# Designing a nanobody against acyl carrier protein

The target is acyl carrier protein from Enterobacterales: MDFNGILALLTDIGIPEEVLGDADGSWHLRSDLALSSAETVALQAQLQPLVGGPVSLWGGQDFTLDDLVALVNGTEKAGVS

The starting nanobody, numbered sequentially like the target: QVQLVQSGGGLVQAGGSLRLSCAASVRAFRYLNLGWYRQAPGKQRELVADIDTDDRTNYADSGKGRFTISRDNAKNTVYLQMNRLKPEDTAVYYCHAQPFYSDGPEAWGQGTQVTVSS

A model of the two together, with the target as the first chain:
Amino acid sequence: MDFNGILALLTDIGIPEEVLGDADGSWHLRSDLALSSAETVALQAQLQPLVGGPVSLWGGQDFTLDDLVALVNGTEKAGVS
Amino acid sequence: QVQLVQSGGGLVQAGGSLRLSCAASVRAFRYLNLGWYRQAPGKQRELVADIDTDDRTNYADSGKGRFTISRDNAKNTVYLQMNRLKPEDTAVYYCHAQPFYSDGPEAWGQGTQVTVSS
Repeated sequence: MDFNGILALLTDIGIPEEVLGDADGSWHLRSDLALSSAETVALQAQLQPLVGGPVSLWGGQDFTLDDLVALVNGTEKAGVS
Repeated sequence: QVQLVQSGGGLVQAGGSLRLSCAASVRAFRYLNLGWYRQAPGKQRELVADIDTDDRTNYADSGKGRFTISRDNAKNTVYLQMNRLKPEDTAVYYCHAQPFYSDGPEAWGQGTQVTVSS
């Protein structure tokens, strides 16, 4: 899954395409996109089948969109975990 | 989480002017509904002014005609221009932000004291 695939997931949880059209991989979920707790939970649910297991976006780390691409692709590459 | 950092404020004589500033650390700034609130000692926090993503503004009666909210999306900053200040305007002023597309957590600035002496 590439960057545009991650944007599609964000659109599915309710982030407008106009907001995402300005984004790049360096944007943070909380400090740049201002994701709420509910949006974070929805995004976790969307990522879980792609990652093949539990996904946690909570905690001290504010993930970037590139981090999400790597998370999904790292699981698919089998050697990352 | 959106971080809001306020500046401006201070002590001013009645009839004077102040401009409050609030800078956001979010790149989606232009998609935030923004506002200014104030809280005087012993009172509830009350809306002063707000501005939406289409630059539509709304003002509480207490500051209407004297206060102007504006936003500068290039600087990620919202302003409150306060003219003809009265002692009754003395309060801690807070900026507020919320994405137009989300019911998520509101962001609040740290507060800026405004004191208007007679």

All structures and binding effects here are computed predictions, not measurements.

## Round 1

Problem: Does Y31K, in CDR1, weaken predicted binding?

Solution: Yes, it does. Tyr31 packs against target Glu18 and Val19 and hydrogen-bonds to Asp22 and the Glu18 backbone. Lysine yields no reliable pose, suggesting that positive charge cannot replace the ring, even beside acidic residues.

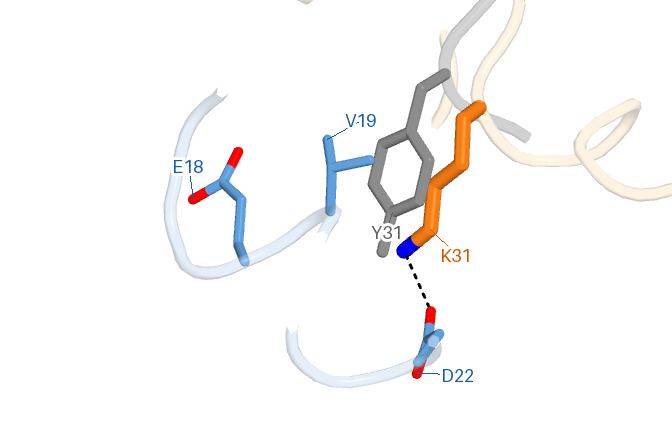
Y31K (old side chain gray, new orange) with target Glu18, Val19 and Asp22 (blue). The close-ups each come from a single predicted structure, whose polar contacts are dashed; the text goes by what most predictions agree on, which may be fewer bonds.

## Round 2

Problem: Which is predicted to bind more tightly, the CDR1 variant R30K or the baseline?

Solution: Neither; they look equivalent. Lysine reproduces arginine's salt bridge with target Asp22. The baseline stays.

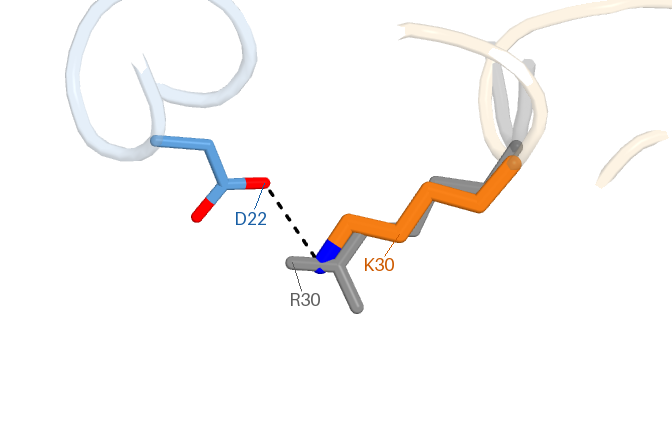
R30K with target Asp22.

## Round 3

Problem: Estimate whether R27K with R30M, both in CDR1, improves, impairs or maintains binding.

Solution: It likely maintains binding. Lys27 keeps arginine's hydrogen bonds to target Ser26 and Asp32 and its packing on Trp27 and Asp32, but loses the Asp32 salt bridge. Met30 only grazes target Asp22. Both salt bridges seem dispensable, though neither swap is kept.

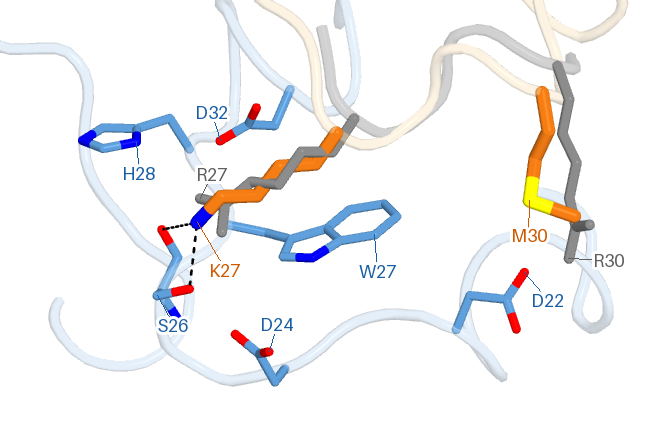
R27K and R30M with target Asp22, Ser26, Trp27 and Asp32.

## Round 4

Problem: What happens to binding with Y101R, in CDR3?

Solution: Predicted binding decreases. Tyr101 covers target Ile15, Pro16 and Val19 and hydrogen-bonds to the Leu33 backbone. The arginine variant cannot be placed with confidence; a charged group probably suits this hydrophobic patch poorly.

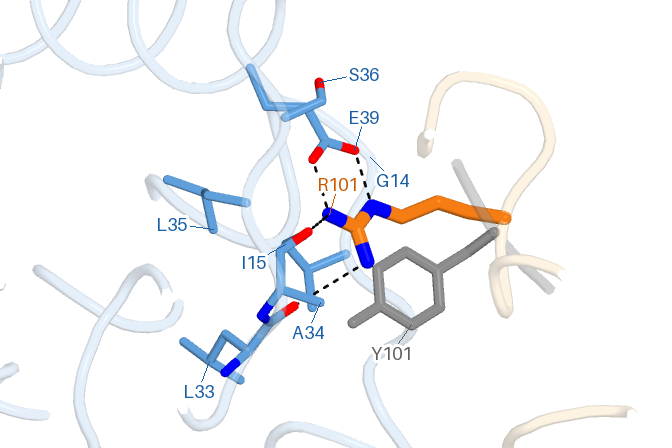
Y101R with target Ile15, Leu33 and Glu39.

## Round 5

Problem: Characterise the outcome of R27V with Y31F.

Solution: Predicted binding is impaired, and no dependable pose emerges. Valine lacks the reach and polar tip that arginine offers target Ser26 and Asp32, while phenylalanine lacks a hydroxyl for Asp22. Either loss could be responsible.

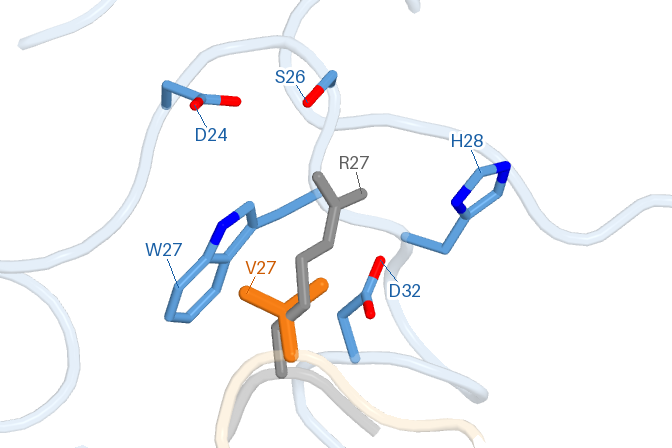
R27V with target Ser26, Trp27 and Asp32.

## Round 6

Problem: If CDR3 takes F100Y and S102P, does binding go down?

Solution: Yes, it is predicted to drop. In the baseline, Phe100 rests on target Pro16 and Ser102 hydrogen-bonds to Glu39. The variant's placement is uncertain. Proline cannot donate that bond and may distort the loop, but neither swap is tested alone.

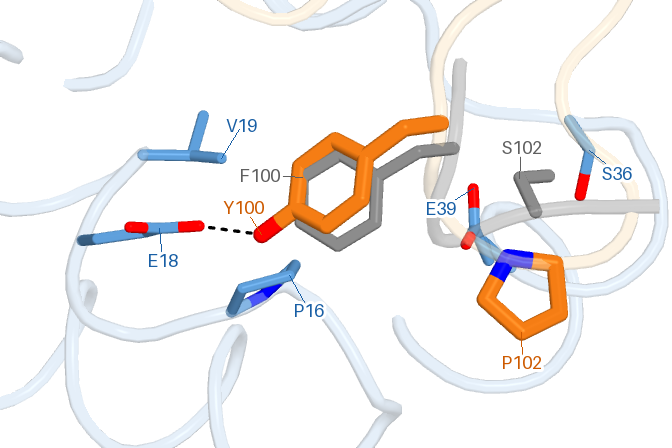
F100Y and S102P with target Pro16, Glu18 and Glu39.

## Round 7

Problem: Does F100Y with Y101W make the nanobody a less effective binder?

Solution: No, it is predicted to be more effective. Tyr100 retains target Pro16 and adds packing and a hydrogen bond with Glu18. Trp101 still covers target Ile15, Pro16 and Val19, but hydrogen-bonds to Glu39 instead of Leu33.

Binder Ser102 loses its Glu39 bond, and Pro99 its contact with target Ala34. Rings that both pack and donate to acids plausibly outweigh those losses. Both swaps enter the baseline.

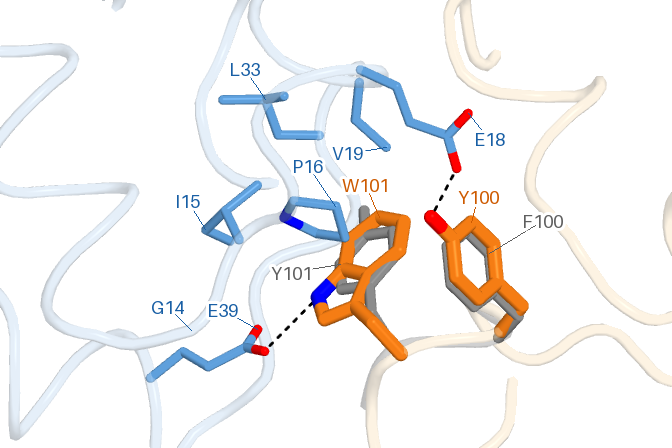
Y101W and F100Y with target Ile15, Pro16, Glu18, Val19 and Glu39.

## Round 8

Problem: Which binds more tightly, the R27L and S102E variant or the baseline?

Solution: The baseline, by a wide predicted margin. Leu27 still packs on target Trp27 and Asp32 but gives up the Ser26 hydrogen bonds and Asp32 salt bridge. Ser102 only brushes the target, whereas Glu102 puts negative charge near target Glu39. Lost bonds and repulsion may both contribute.

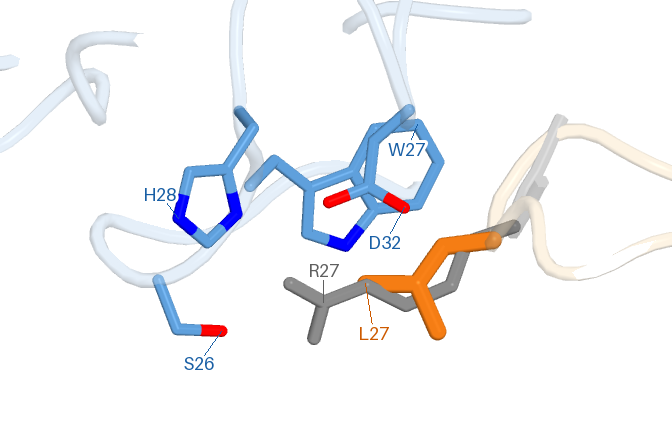
R27L with target Ser26, Trp27 and Asp32.

## Round 9

Problem: Estimate how Y31N with P105N, in CDR3, affects binding.

Solution: It likely impairs binding. Asn31 touches only target Val19, abandoning Glu18 and Asp22. Where Pro105 packs on target Ser36, Asn105 adds packing and hydrogen bonds with the Ala34 and Leu35 backbone. Those gains apparently cannot offset the missing ring.

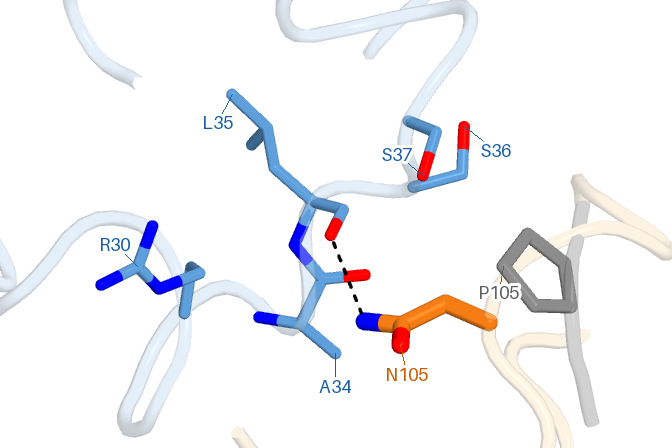
P105N with target Ala34, Leu35 and Ser36.

## Round 10

Problem: What happens when CDR3 takes Y100K and G104R?

Solution: Predicted binding decreases sharply. Lys100 forms a salt bridge with target Glu18 but loses tyrosine's packing on Pro16 and Glu18. Arg104, like glycine, scarcely reaches target Ser36. Lost packing may explain the fall, though replacing glycine could also strain the loop.

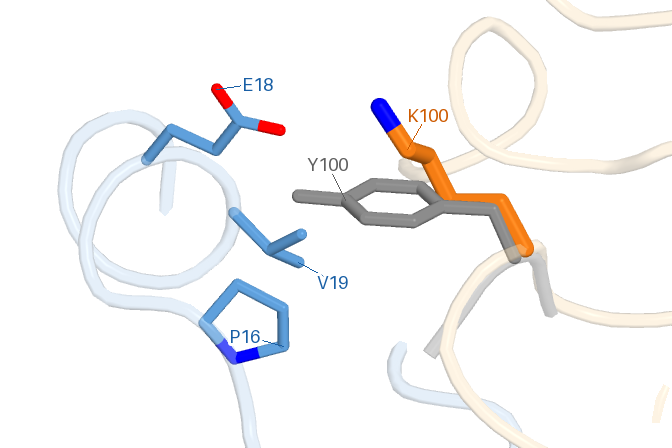
Y100K with target Pro16, Glu18 and Val19.

## Round 11

Problem: Characterise the outcome of R30E with Y100N.

Solution: Predicted binding is severely impaired, with no trustworthy pose. Glu30 would turn the salt bridge with target Asp22 into repulsion, and Asn100 has no ring to lay on target Pro16. Their shares of the loss are unknown.

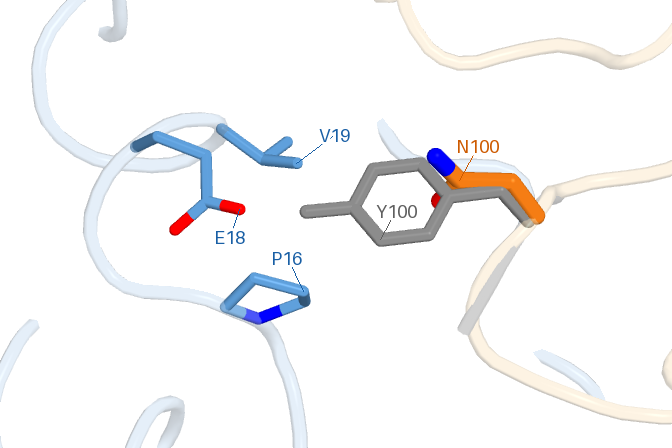
Y100N with target Pro16, Glu18 and Val19.

## Round 12

Problem: With R27K and Y31W, does binding go down?

Solution: No, it is predicted to go up. Trp31 keeps the packing on target Glu18 and Val19 and the Asp22 hydrogen bond, though not the Glu18 backbone bond. Lys27 holds target Ser26, Trp27 and Asp32, minus the salt bridge and Ser26 backbone bond.

Binder Ala28 gains packing on target Trp27, while Arg30 loses its salt bridge and Tyr100 its Glu18 packing. These contacts do not clearly explain the gain. Both swaps are kept.

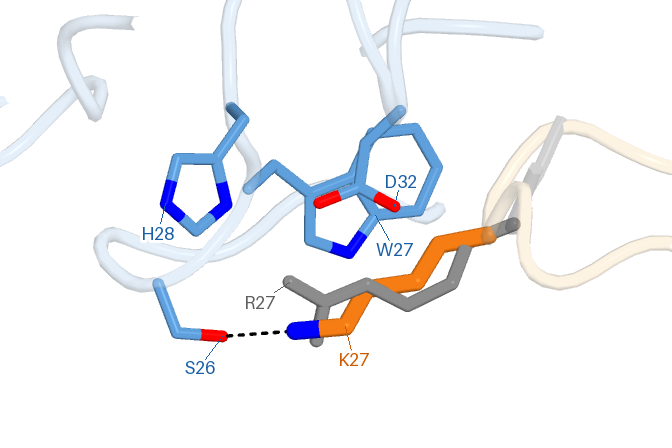
R27K with target Ser26, Trp27 and Asp32.

## Round 13

Problem: Does P105S make the nanobody less effective?

Solution: No, predicted binding improves. Pro105 by now packs on target Ala34, Leu35 and Ser36. Serine keeps the Ser36 contact and hydrogen-bonds to the Ala34 backbone, while binder Tyr100 regains its Glu18 packing. A small donor seems to suit this target loop, and Ser105 joins the baseline.

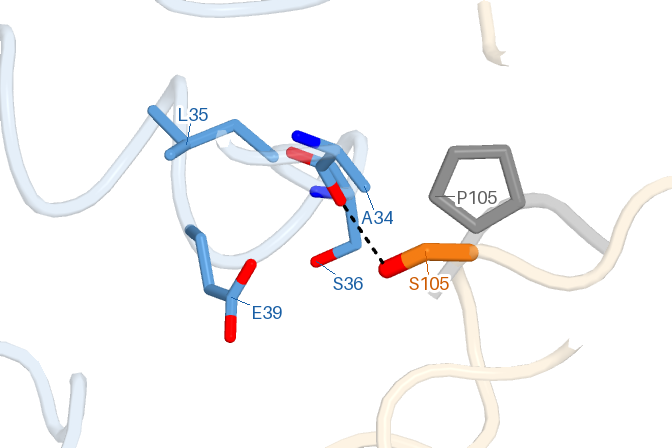
P105S with target Ala34, Leu35 and Ser36.

## Round 14

Problem: Which binds more tightly, the W31M variant or the baseline?

Solution: The baseline is predicted to bind far more tightly. Methionine still packs on target Glu18 and Val19 but loses the Asp22 hydrogen bond, and the return of binder Arg30's salt bridge does not compensate. Position 31 appears to need a ring bearing a donor.

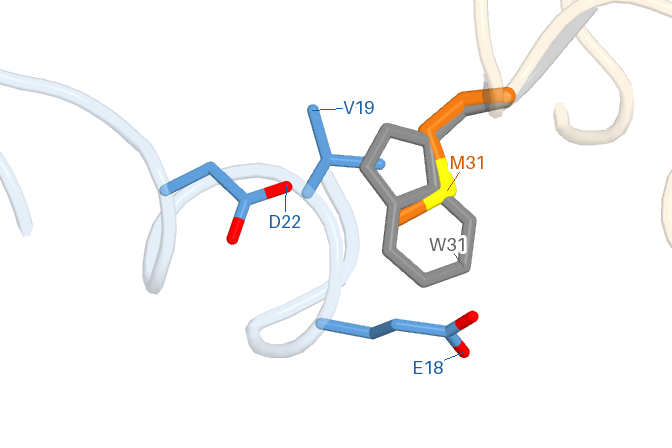
W31M with target Glu18, Val19 and Asp22.

## Round 15

Problem: Estimate the effect on binding of V26A in CDR1 with D103G in CDR3.

Solution: It likely improves binding. Ala26 packs on target Asp32 as valine does. Asp103 has no lasting contact, whereas the Gly103 backbone hydrogen-bonds to target Ser36. Binder Tyr100 gains target Val19, and Ser105 now bonds to Ala34 through its own backbone.

Added flexibility and less negative charge near an acidic surface may help, but the swaps are not separated. Both are carried forward.

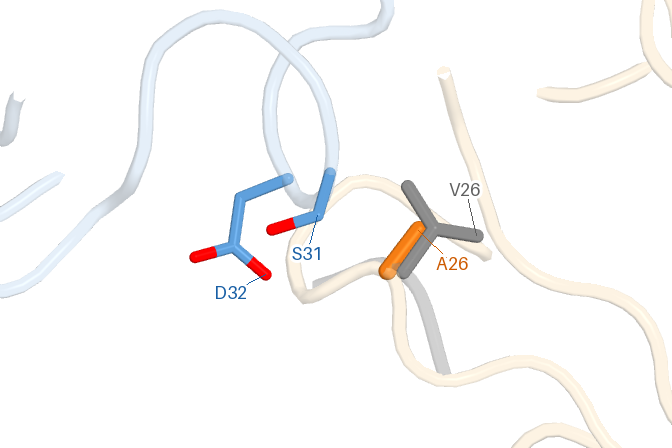
V26A with target Ser31 and Asp32.

## Round 16

Problem: What happens to binding with A26K?

Solution: Predicted binding decreases steeply. Lysine adds target Ser31 to alanine's Asp32 contact but forms no salt bridge. Binder Val2 loses target Ala34, Ala28 loses its backbone bond to Asp32, and Trp101 loses Ile15. The long side chain may nudge the nanobody out of position.

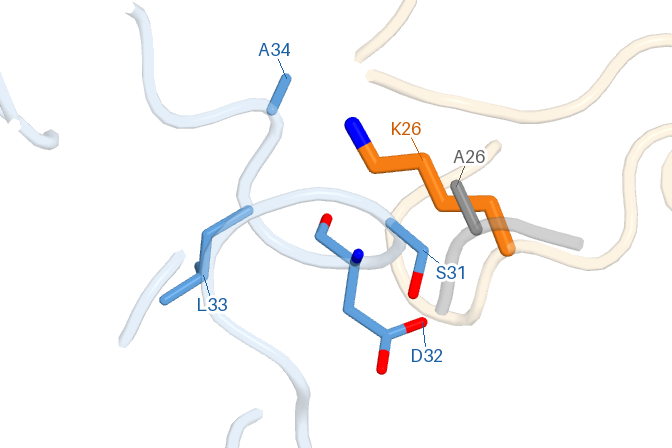
A26K with target Ser31 and Asp32.

## The best design

The round 15 design carries V26A, R27K, Y31W, F100Y, Y101W, D103G and P105S. It is predicted to bind far better than the start, with a confidently modelled interface.

Its sequence: QVQLVQSGGGLVQAGGSLRLSCAASAKAFRWLNLGWYRQAPGKQRELVADIDTDDRTNYADSGKGRFTISRDNAKNTVYLQMNRLKPEDTAVYYCHAQPYWSGGSEAWGQGTQVTVSS

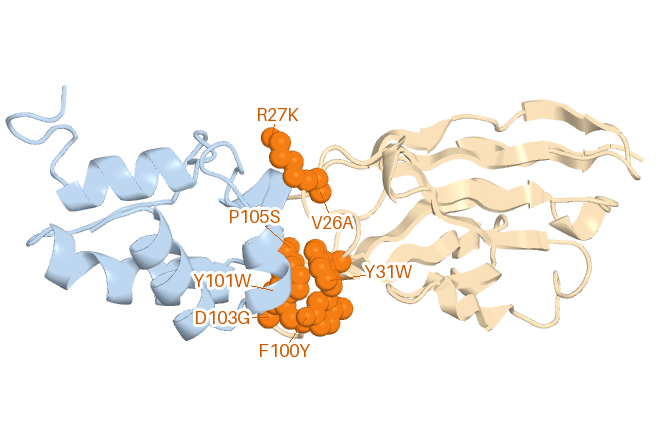
The final complex, with the target pale blue, the binder pale orange and changed side chains as orange spheres.

## What the target wants

The predictions favor aromatic hydrogen-bond donors at binder positions 31, 100 and 101. Trp31, Tyr100 and Trp101 together cover target Ile15, Pro16 and Val19 while bonding to Asp22, Glu18 and Glu39, respectively.

They also favor lysine or arginine at binder position 27, against target Trp27 and Asp32, with a small residue at 26. Gly103 and Ser105 suit the target's Ala34 to Ser36 loop. Binder position 30 appears to tolerate arginine, lysine or methionine.

Avoid trading the three rings for nonaromatic side chains, even positive ones, or placing lysine at 26. On evidence from paired swaps only, also avoid valine or leucine at 27, glutamate at 30 or 102, proline at 102 and arginine at 104.